Target, head decoration protein: MSKVIKPDNLIIDTGIGLVKKGVKLAAGTYKRGTAIGFVTDTYKMIGEETFTVDTLEGILAEDITVTNDEIAIIYLTGQFNLSEIIVKSGTQAKDLIPHGRKLGIFLF

Starting binder, a nanobody (VHH): QVQLVESGGGLVQAGGSLRLSCAASGSDLNFYLMGWYRQAPGKERELVAAIIISDGKIYYADSVKGRFTISRDNAKNTVYLQMNSLKPEDTAVYYCAADKRPTRESYWGQGTQVTVSS

Backbone model:
Amino acid sequence: MSKVIKPDNLIIDTGIGLVKKGVKLAAGTYKRGTAIGFVTDTYKMIGEETFTVDTLEGILAEDITVTNDEIAIIYLTGQFNLSEIIVKSGTQAKDLIPHGRKLGIFLF
Amino acid sequence: QVQLVESGGGLVQAGGSLRLSCAASGSDLNFYLMGWYRQAPGKERELVAAIIISDGKIYYADSVKGRFTISRDNAKNTVYLQMNSLKPEDTAVYYCAADKRPTRESYWGQGTQVTVSS
């Protein structure tokens, strides 16, 4: 079954390379552009539990549903359209900006 | 090098209380987070309670809210977990954890067993 590729505005192409990493997320359904944090050896969506904006690790590269041991791909570096970044309700994606700058995750 | 040592676990009847302690020792004890996690047999380790060191914000698992209280003695580099109204489902090994930024290093204690009998 071929995957249908939908155009989106997540990535801003300005010559900064995208670096990717595979990680295990908690079970759930996630959309491309979800901000992912790393705390105590665990990856979760920014805004859950202790996953505050300053725990930012990457941006989810593709929609995924995790039921078992599926590996999610996150971008570790790059330039991204802030309006396309997803965080848990109650958290503001704009608050990621100063933290992302330190990681090479630039949000405009 | 950081070492975390838990104490205070044991056997208690349902409805009872226990107080866990976790003392941190070593060099560079400026943590991002200190907290308590637990793992019951056959289950994945889960957050119980944690303190973000920079602003003092505290997080609790829904299953323990209102029954457990986390606190910190900064002068002694120690965190505590006061566990009240204990239930059999609270039975687990309780681990102290600390997390550093920007290195993202995590430190874990050896664990202390808490067993709640009916």

Residues are numbered sequentially along each chain, not by an antibody scheme. All structures and binding outcomes were computed, not measured.

The target site comprised the strand residues Phe38 and Val39 and nearby loops rich in threonines and acidic residues. Binder Tyr37, Asp99, Ser106 and Trp108 gathered around target Thr40, while CDR3 Arg101 and Arg104 met target Phe38. Binder Leu33, Leu47 and Tyr59 covered target Glu49 and Thr50, and binder Tyr32 reached target Thr52 and Thr55. This design was the first reference, meaning the best so far, on which each trial was built.

## Trial 1

The binder was modified through Ala50Gln + Ile52Tyr + Arg101Gln + Ser106Lys, and its predicted affinity fell sharply. No reliable complex emerged. Binder positions 50 and 52 had only grazed target Thr50, and larger side chains there or at 106 may have crowded the interface.

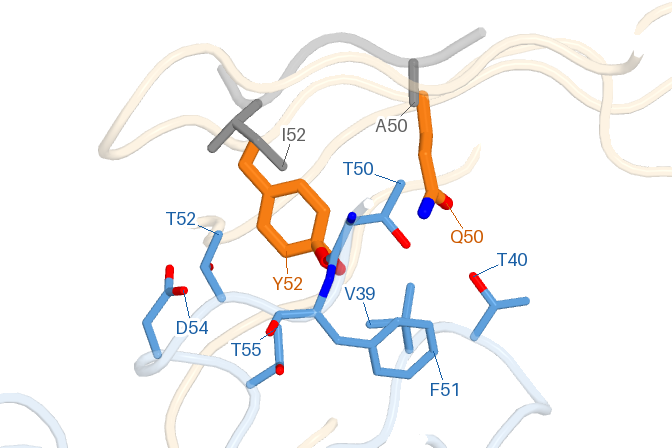
Ile52Tyr and Ala50Gln near target Thr50 and Thr52, with old side chains gray, new ones orange and target residues blue. Throughout, dashed lines are the polar contacts of just the one model drawn; some don't hold up in repeat predictions, and the text doesn't count them.

## Trial 2

The predicted effect of Tyr32Asp + Tyr59Val + Ala97Ile + Ser106Asn on binding was strongly negative. The binder could not be placed with confidence. One possible cause was the loss of its Tyr32, which had rested against target Thr55 and hydrogen-bonded to Thr52.

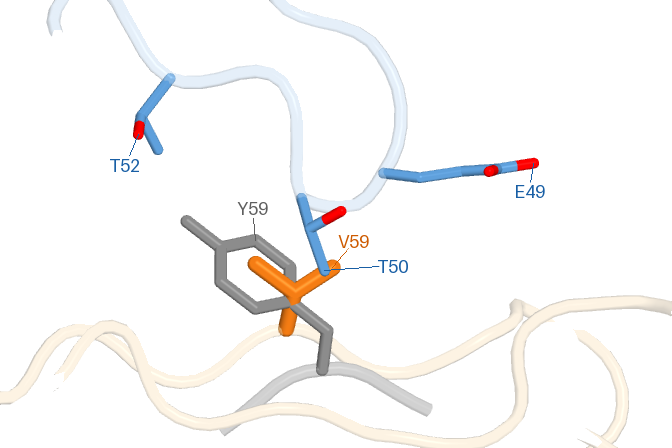
Tyr59Val near target Glu49 and Thr50.

## Trial 3

With Ala50Gly + Ile52Tyr + Tyr59Leu + Ala97Ser, predicted binding went down steeply. Three mutations reshaped the CDR2 surface facing target Thr50, but without a dependable structure none could be singled out.

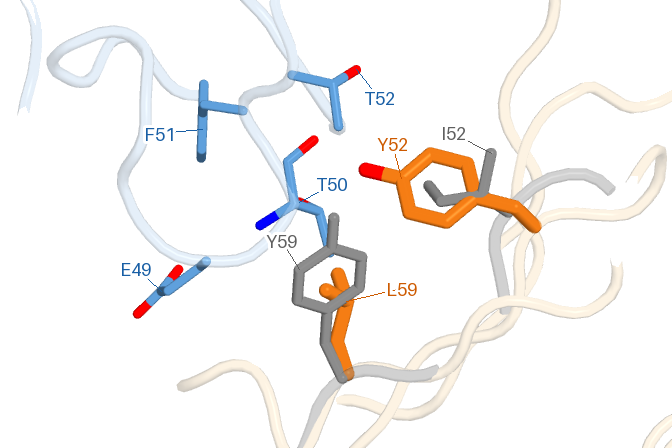
Tyr59Leu and Ile52Tyr overlaid on the earlier pose, near target Glu49 and Thr50.

## Trial 4

Given Tyr59Val + Arg101Tyr + Arg104His + Ser106Gly, the binder was expected to bind better, and this variant became the reference. Binder position 104 lost its salt bridge to target Glu57 but stayed against Phe38 and gained backbone-to-backbone hydrogen bonds with target Thr40 and Asp41. The binder's Gly106 backbone also bonded to target Asp41, and its Asp99 engaged target Thr40 more fully, while its Tyr101 made no lasting contact. A closer approach of the CDR3 main chain probably outweighed the lost arginine contacts.

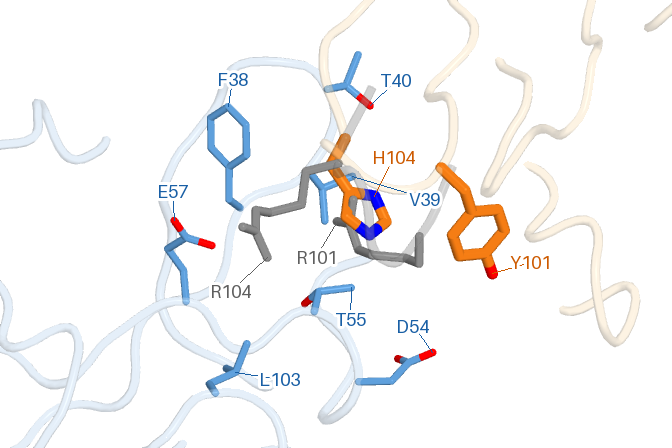
Arg104His and Arg101Tyr near target Phe38, Thr40 and Glu57.

## Trial 5

In the modeled complex, the Leu33Lys + Asp99Gln + His104Phe + Gly106Thr variant bound far less favorably than the reference. Its placement was uncertain. Three binder residues that had hydrogen-bonded to target Thr40 or Asp41 changed together, plausibly dismantling that network.

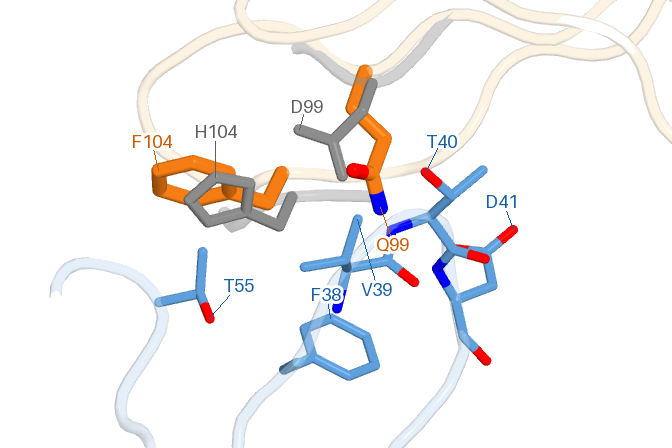
His104Phe and Asp99Gln overlaid on the earlier pose, near target Phe38, Thr40 and Asp41.

## Trial 6

The binder was altered through Val59Thr + Ala98Gln, and its predicted affinity held about steady, so the reference stayed. Binder Thr59, similar in shape to valine, kept the packing against target Glu49 and Thr50. Binder Gln98 made no persistent contact, but alanine had only brushed target Thr40.

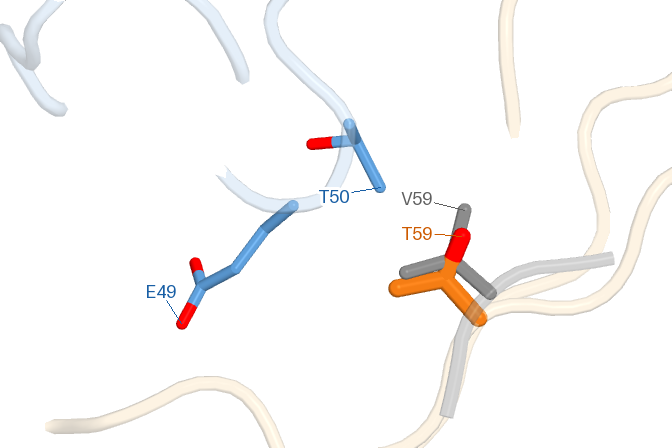
Val59Thr near target Glu49 and Thr50.

## Trial 7

The computed effect of Leu33Met + Ala98Pro + His104Ile + Gly106Phe was strongly negative. No trustworthy arrangement was found. Proline may have distorted the base of CDR3, and phenylalanine may not have fitted where glycine had approached target Asp41.

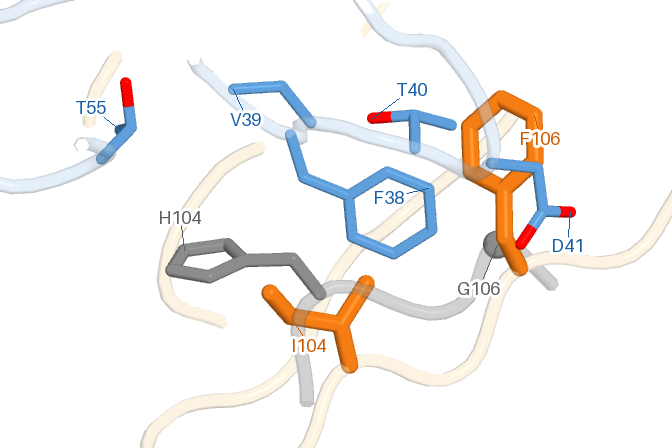
His104Ile and Gly106Phe overlaid on the earlier pose, near target Phe38 and Asp41.

## Trial 8

With the reversions Val59Tyr + Tyr101Arg, predicted binding went down. Binder Arg101 gained a salt bridge to target Asp54, and binder Tyr59 still lay against target Glu49 and Thr50. However, binder Leu47 lost contact with that glutamate, perhaps displaced by the larger ring.

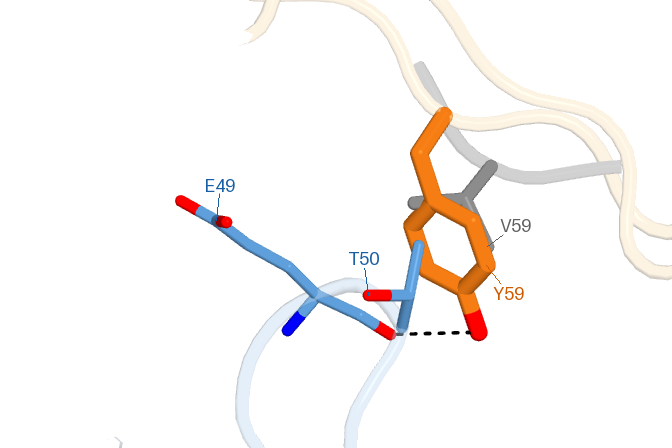
Val59Tyr near target Glu49 and Thr50.

## Trial 9

Given Val59Tyr + His104Arg + Glu105Leu + Gly106Thr, the binder was expected to bind much worse. Its Arg104 gained a salt bridge to target Glu57 and a hydrogen bond to the Leu56 backbone, and its Thr106 rested on target Thr40. Both positions, however, lost their backbone hydrogen bonds to the target's Thr40–Asp41 segment, a loss the new contacts apparently could not offset.

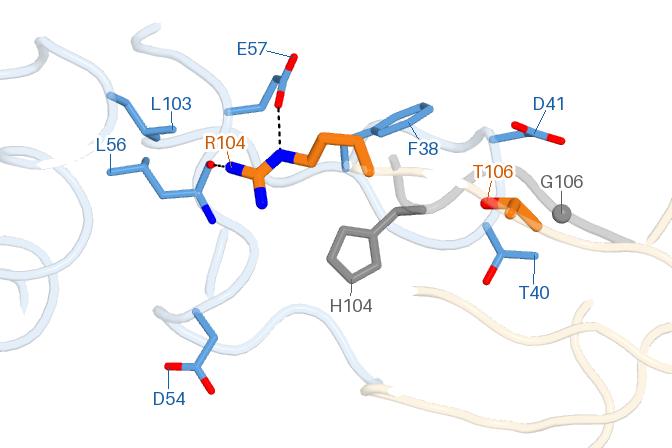
His104Arg and Gly106Thr near target Thr40, Asp41 and Glu57.

## Trial 10

As modeled, the Val59Tyr + Tyr101Arg + His104Arg + Gly106Asp variant bound far less favorably than the reference. It had no well-defined pose, although it differed from the starting binder only by aspartate in place of serine at 106. Repulsion from target Asp41 was a plausible cause.

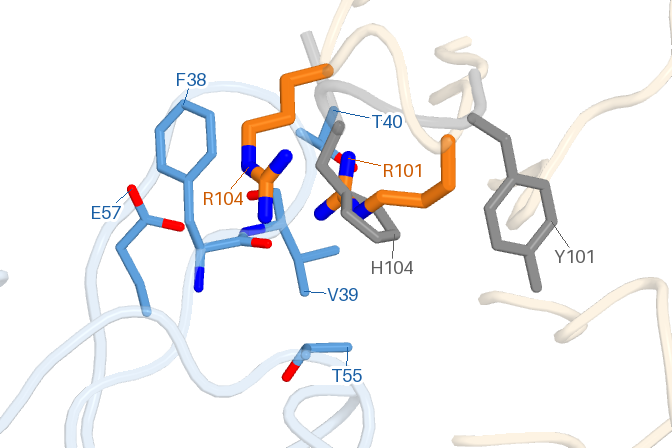
His104Arg and Tyr101Arg overlaid on the earlier pose, near target Phe38 and Glu57.

## Trial 11

The binder was modified through Ala98Thr + Asp99Val + Thr103His + Gly106Tyr, and its predicted affinity dropped steeply. The complex could not be modeled reliably. Valine cannot reproduce aspartate's side-chain hydrogen bonding to target Thr40, and tyrosine may have obstructed the approach to target Asp41.

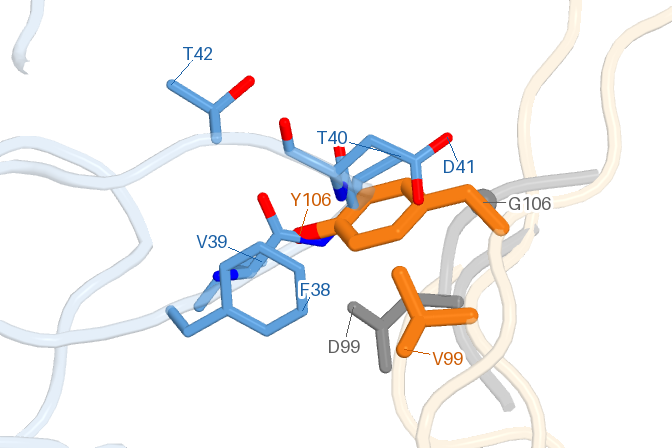
Gly106Tyr and Asp99Val overlaid on the earlier pose, near target Thr40 and Asp41.

## Trial 12

The predicted effect of Val59Tyr + Thr103Ser + His104Arg + Glu105Leu was negative. Binder Arg104 kept the backbone bonds to target Thr40 and Asp41, and binder Leu105 settled against target Phe38. Binder Tyr32, however, lost its contacts with target Val39, Thr50 and Thr52. The decline was milder than in trial 9, possibly because the binder retained Gly106.

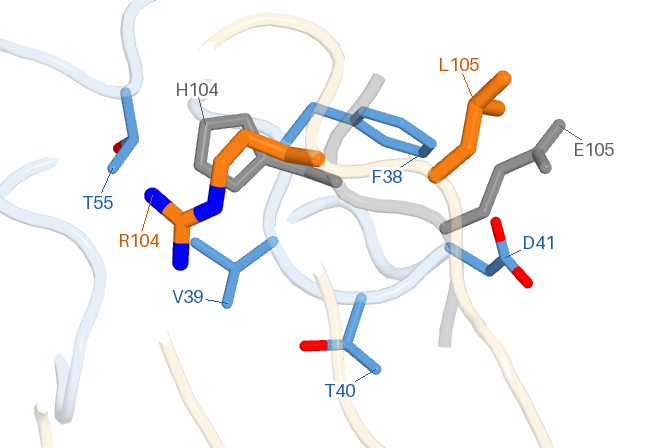
His104Arg and Glu105Leu near target Phe38, Val39 and Asp41.

## Trial 13

With Val59Tyr + His104Arg + Glu105Leu + Gly106Asp, predicted binding went down sharply. The variant differed from that of trial 9 only at binder position 106, yet no longer had a credible pose. This again suggested that negative charge was poorly tolerated beside target Asp41.

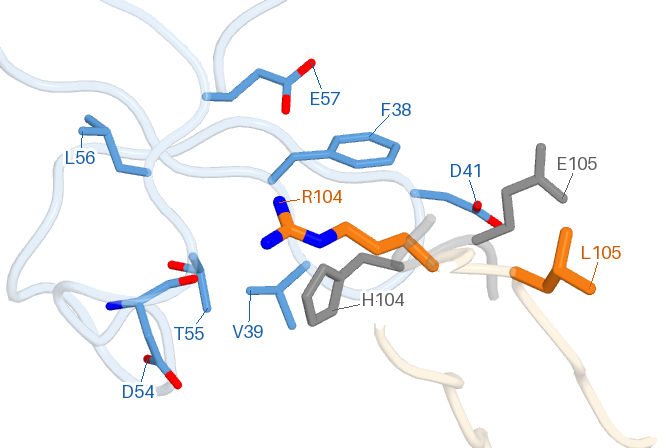
His104Arg and Glu105Leu overlaid on the earlier pose, near target Phe38 and Asp41.

## Trial 14

Given Tyr32Phe + Val59Ala + Thr103Asn + Gly106Thr, the binder was expected to bind much worse. Its new contacts could not be established. Threonine may have hindered the approach to target Asp41, and alanine offered less surface to target Glu49 and Thr50.

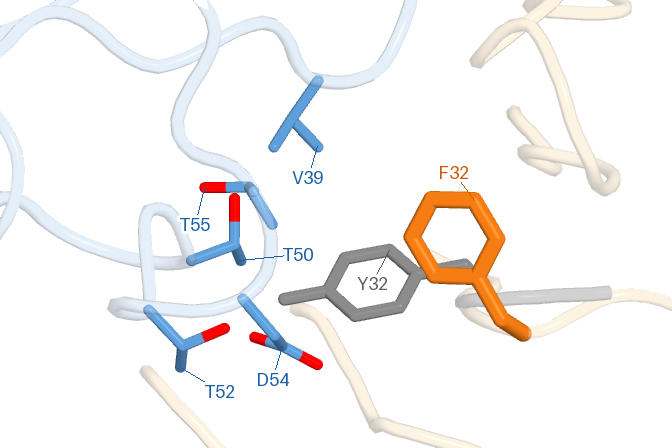
Tyr32Phe overlaid on the earlier pose, near target Val39, Thr52 and Thr55.

## Trial 15

In the modeling, the Ala50Thr + Ile52Leu + Val59Arg + Gly106Lys variant bound far less favorably than the reference. No convincing complex resulted, although the positive charges replaced residues near target Glu49 and Asp41. Their bulk may have outweighed any attraction.

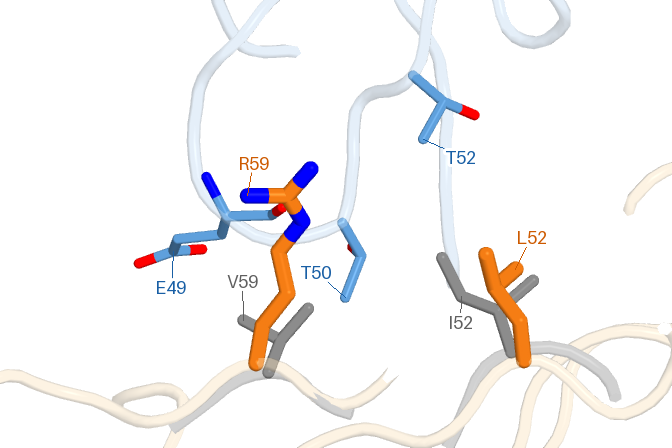
Val59Arg and Ile52Leu overlaid on the earlier pose, near target Glu49, Thr50 and Thr52.

## Trial 16

The binder was altered through His104Arg + Glu105Leu, and its predicted affinity fell. Its Arg104 kept the backbone bonds and added contact with target Val39 and a salt bridge to Asp54, while its Leu105 leaned on target Phe38. Binder Tyr32 lost its hold on target Val39 and the Thr50 backbone. As in trial 12, the arginine may have competed with this ring for space.

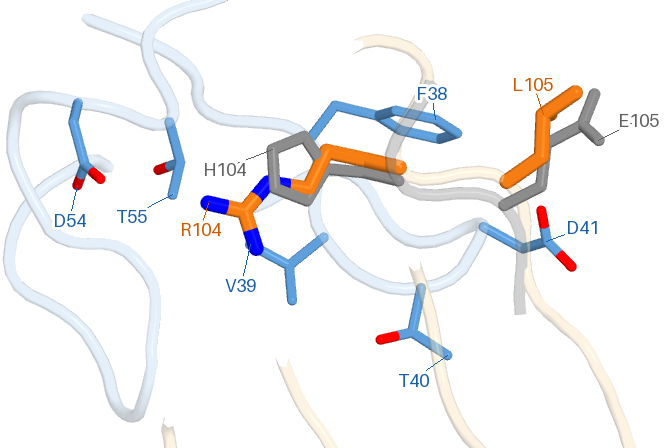
His104Arg and Glu105Leu near target Phe38, Val39 and Asp54.

## Trial 17

The predicted effect of Tyr32Phe + Ala98Val was positive, and the variant became the reference. Binder Phe32 stayed against target Val39 and Thr55 but gave up the hydrogen bonds to target Thr50 and Thr52. Binder Val98, like alanine, only grazed target Thr40. These contacts did not explain the gain. A ring that was easier to bury or a better-supported CDR3 might account for it, but neither mutation was tested alone.

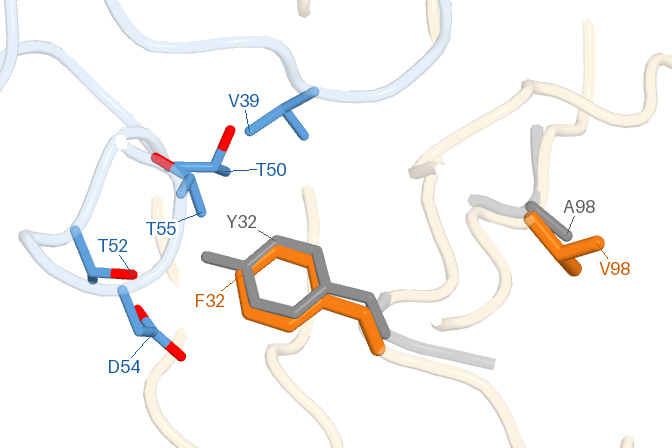
Tyr32Phe and Ala98Val, with target Val39, Thr52 and Thr55.

## Final design and target preferences

The best design overall came from trial 17: QVQLVESGGGLVQAGGSLRLSCAASGSDLNFFLMGWYRQAPGKERELVAAIIISDGKIVYADSVKGRFTISRDNAKNTVYLQMNSLKPEDTAVYYCAVDKYPTHEGYWGQGTQVTVSS

It carried Tyr32Phe + Tyr59Val + Ala98Val + Arg101Tyr + Arg104His + Ser106Gly and was predicted to bind better than the starting binder. Its interface, modeled with moderate confidence, also included a salt bridge from binder Glu44 to target Lys24.

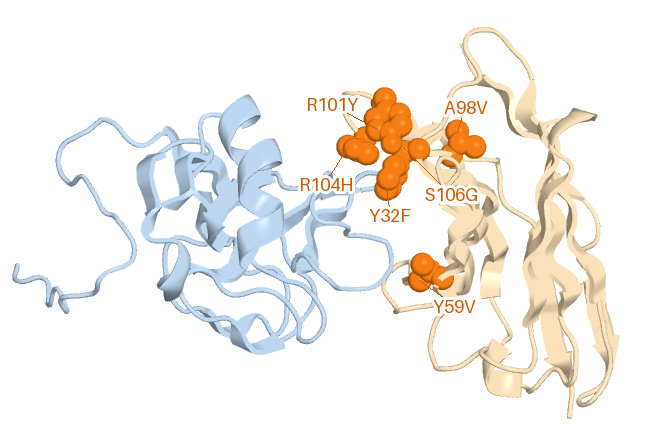
The final complex, with the target pale blue, the binder pale orange and side chains that differ from the start as orange spheres.

The predictions favored a binder whose CDR3 backbone lay against target Thr40 and Asp41, with glycine at 106, histidine at 104 on target Phe38, and a hydrogen-bonding aspartate at 99. Framework Tyr37 and Trp108 held the same target segment but were never varied. Elsewhere, the favored binder had an aromatic ring at 32 against target Val39 and Thr55, with no need for a hydroxyl. A compact valine or threonine at 59, alongside binder Leu33 and Leu47, covered target Glu49 and Thr50.

The predictions disfavored replacing binder Gly106: every such variant fared far worse, though each carried other mutations. They also disfavored pairing arginine at 104 with leucine at 105, and adding salt bridges at the expense of existing packing or backbone hydrogen bonds.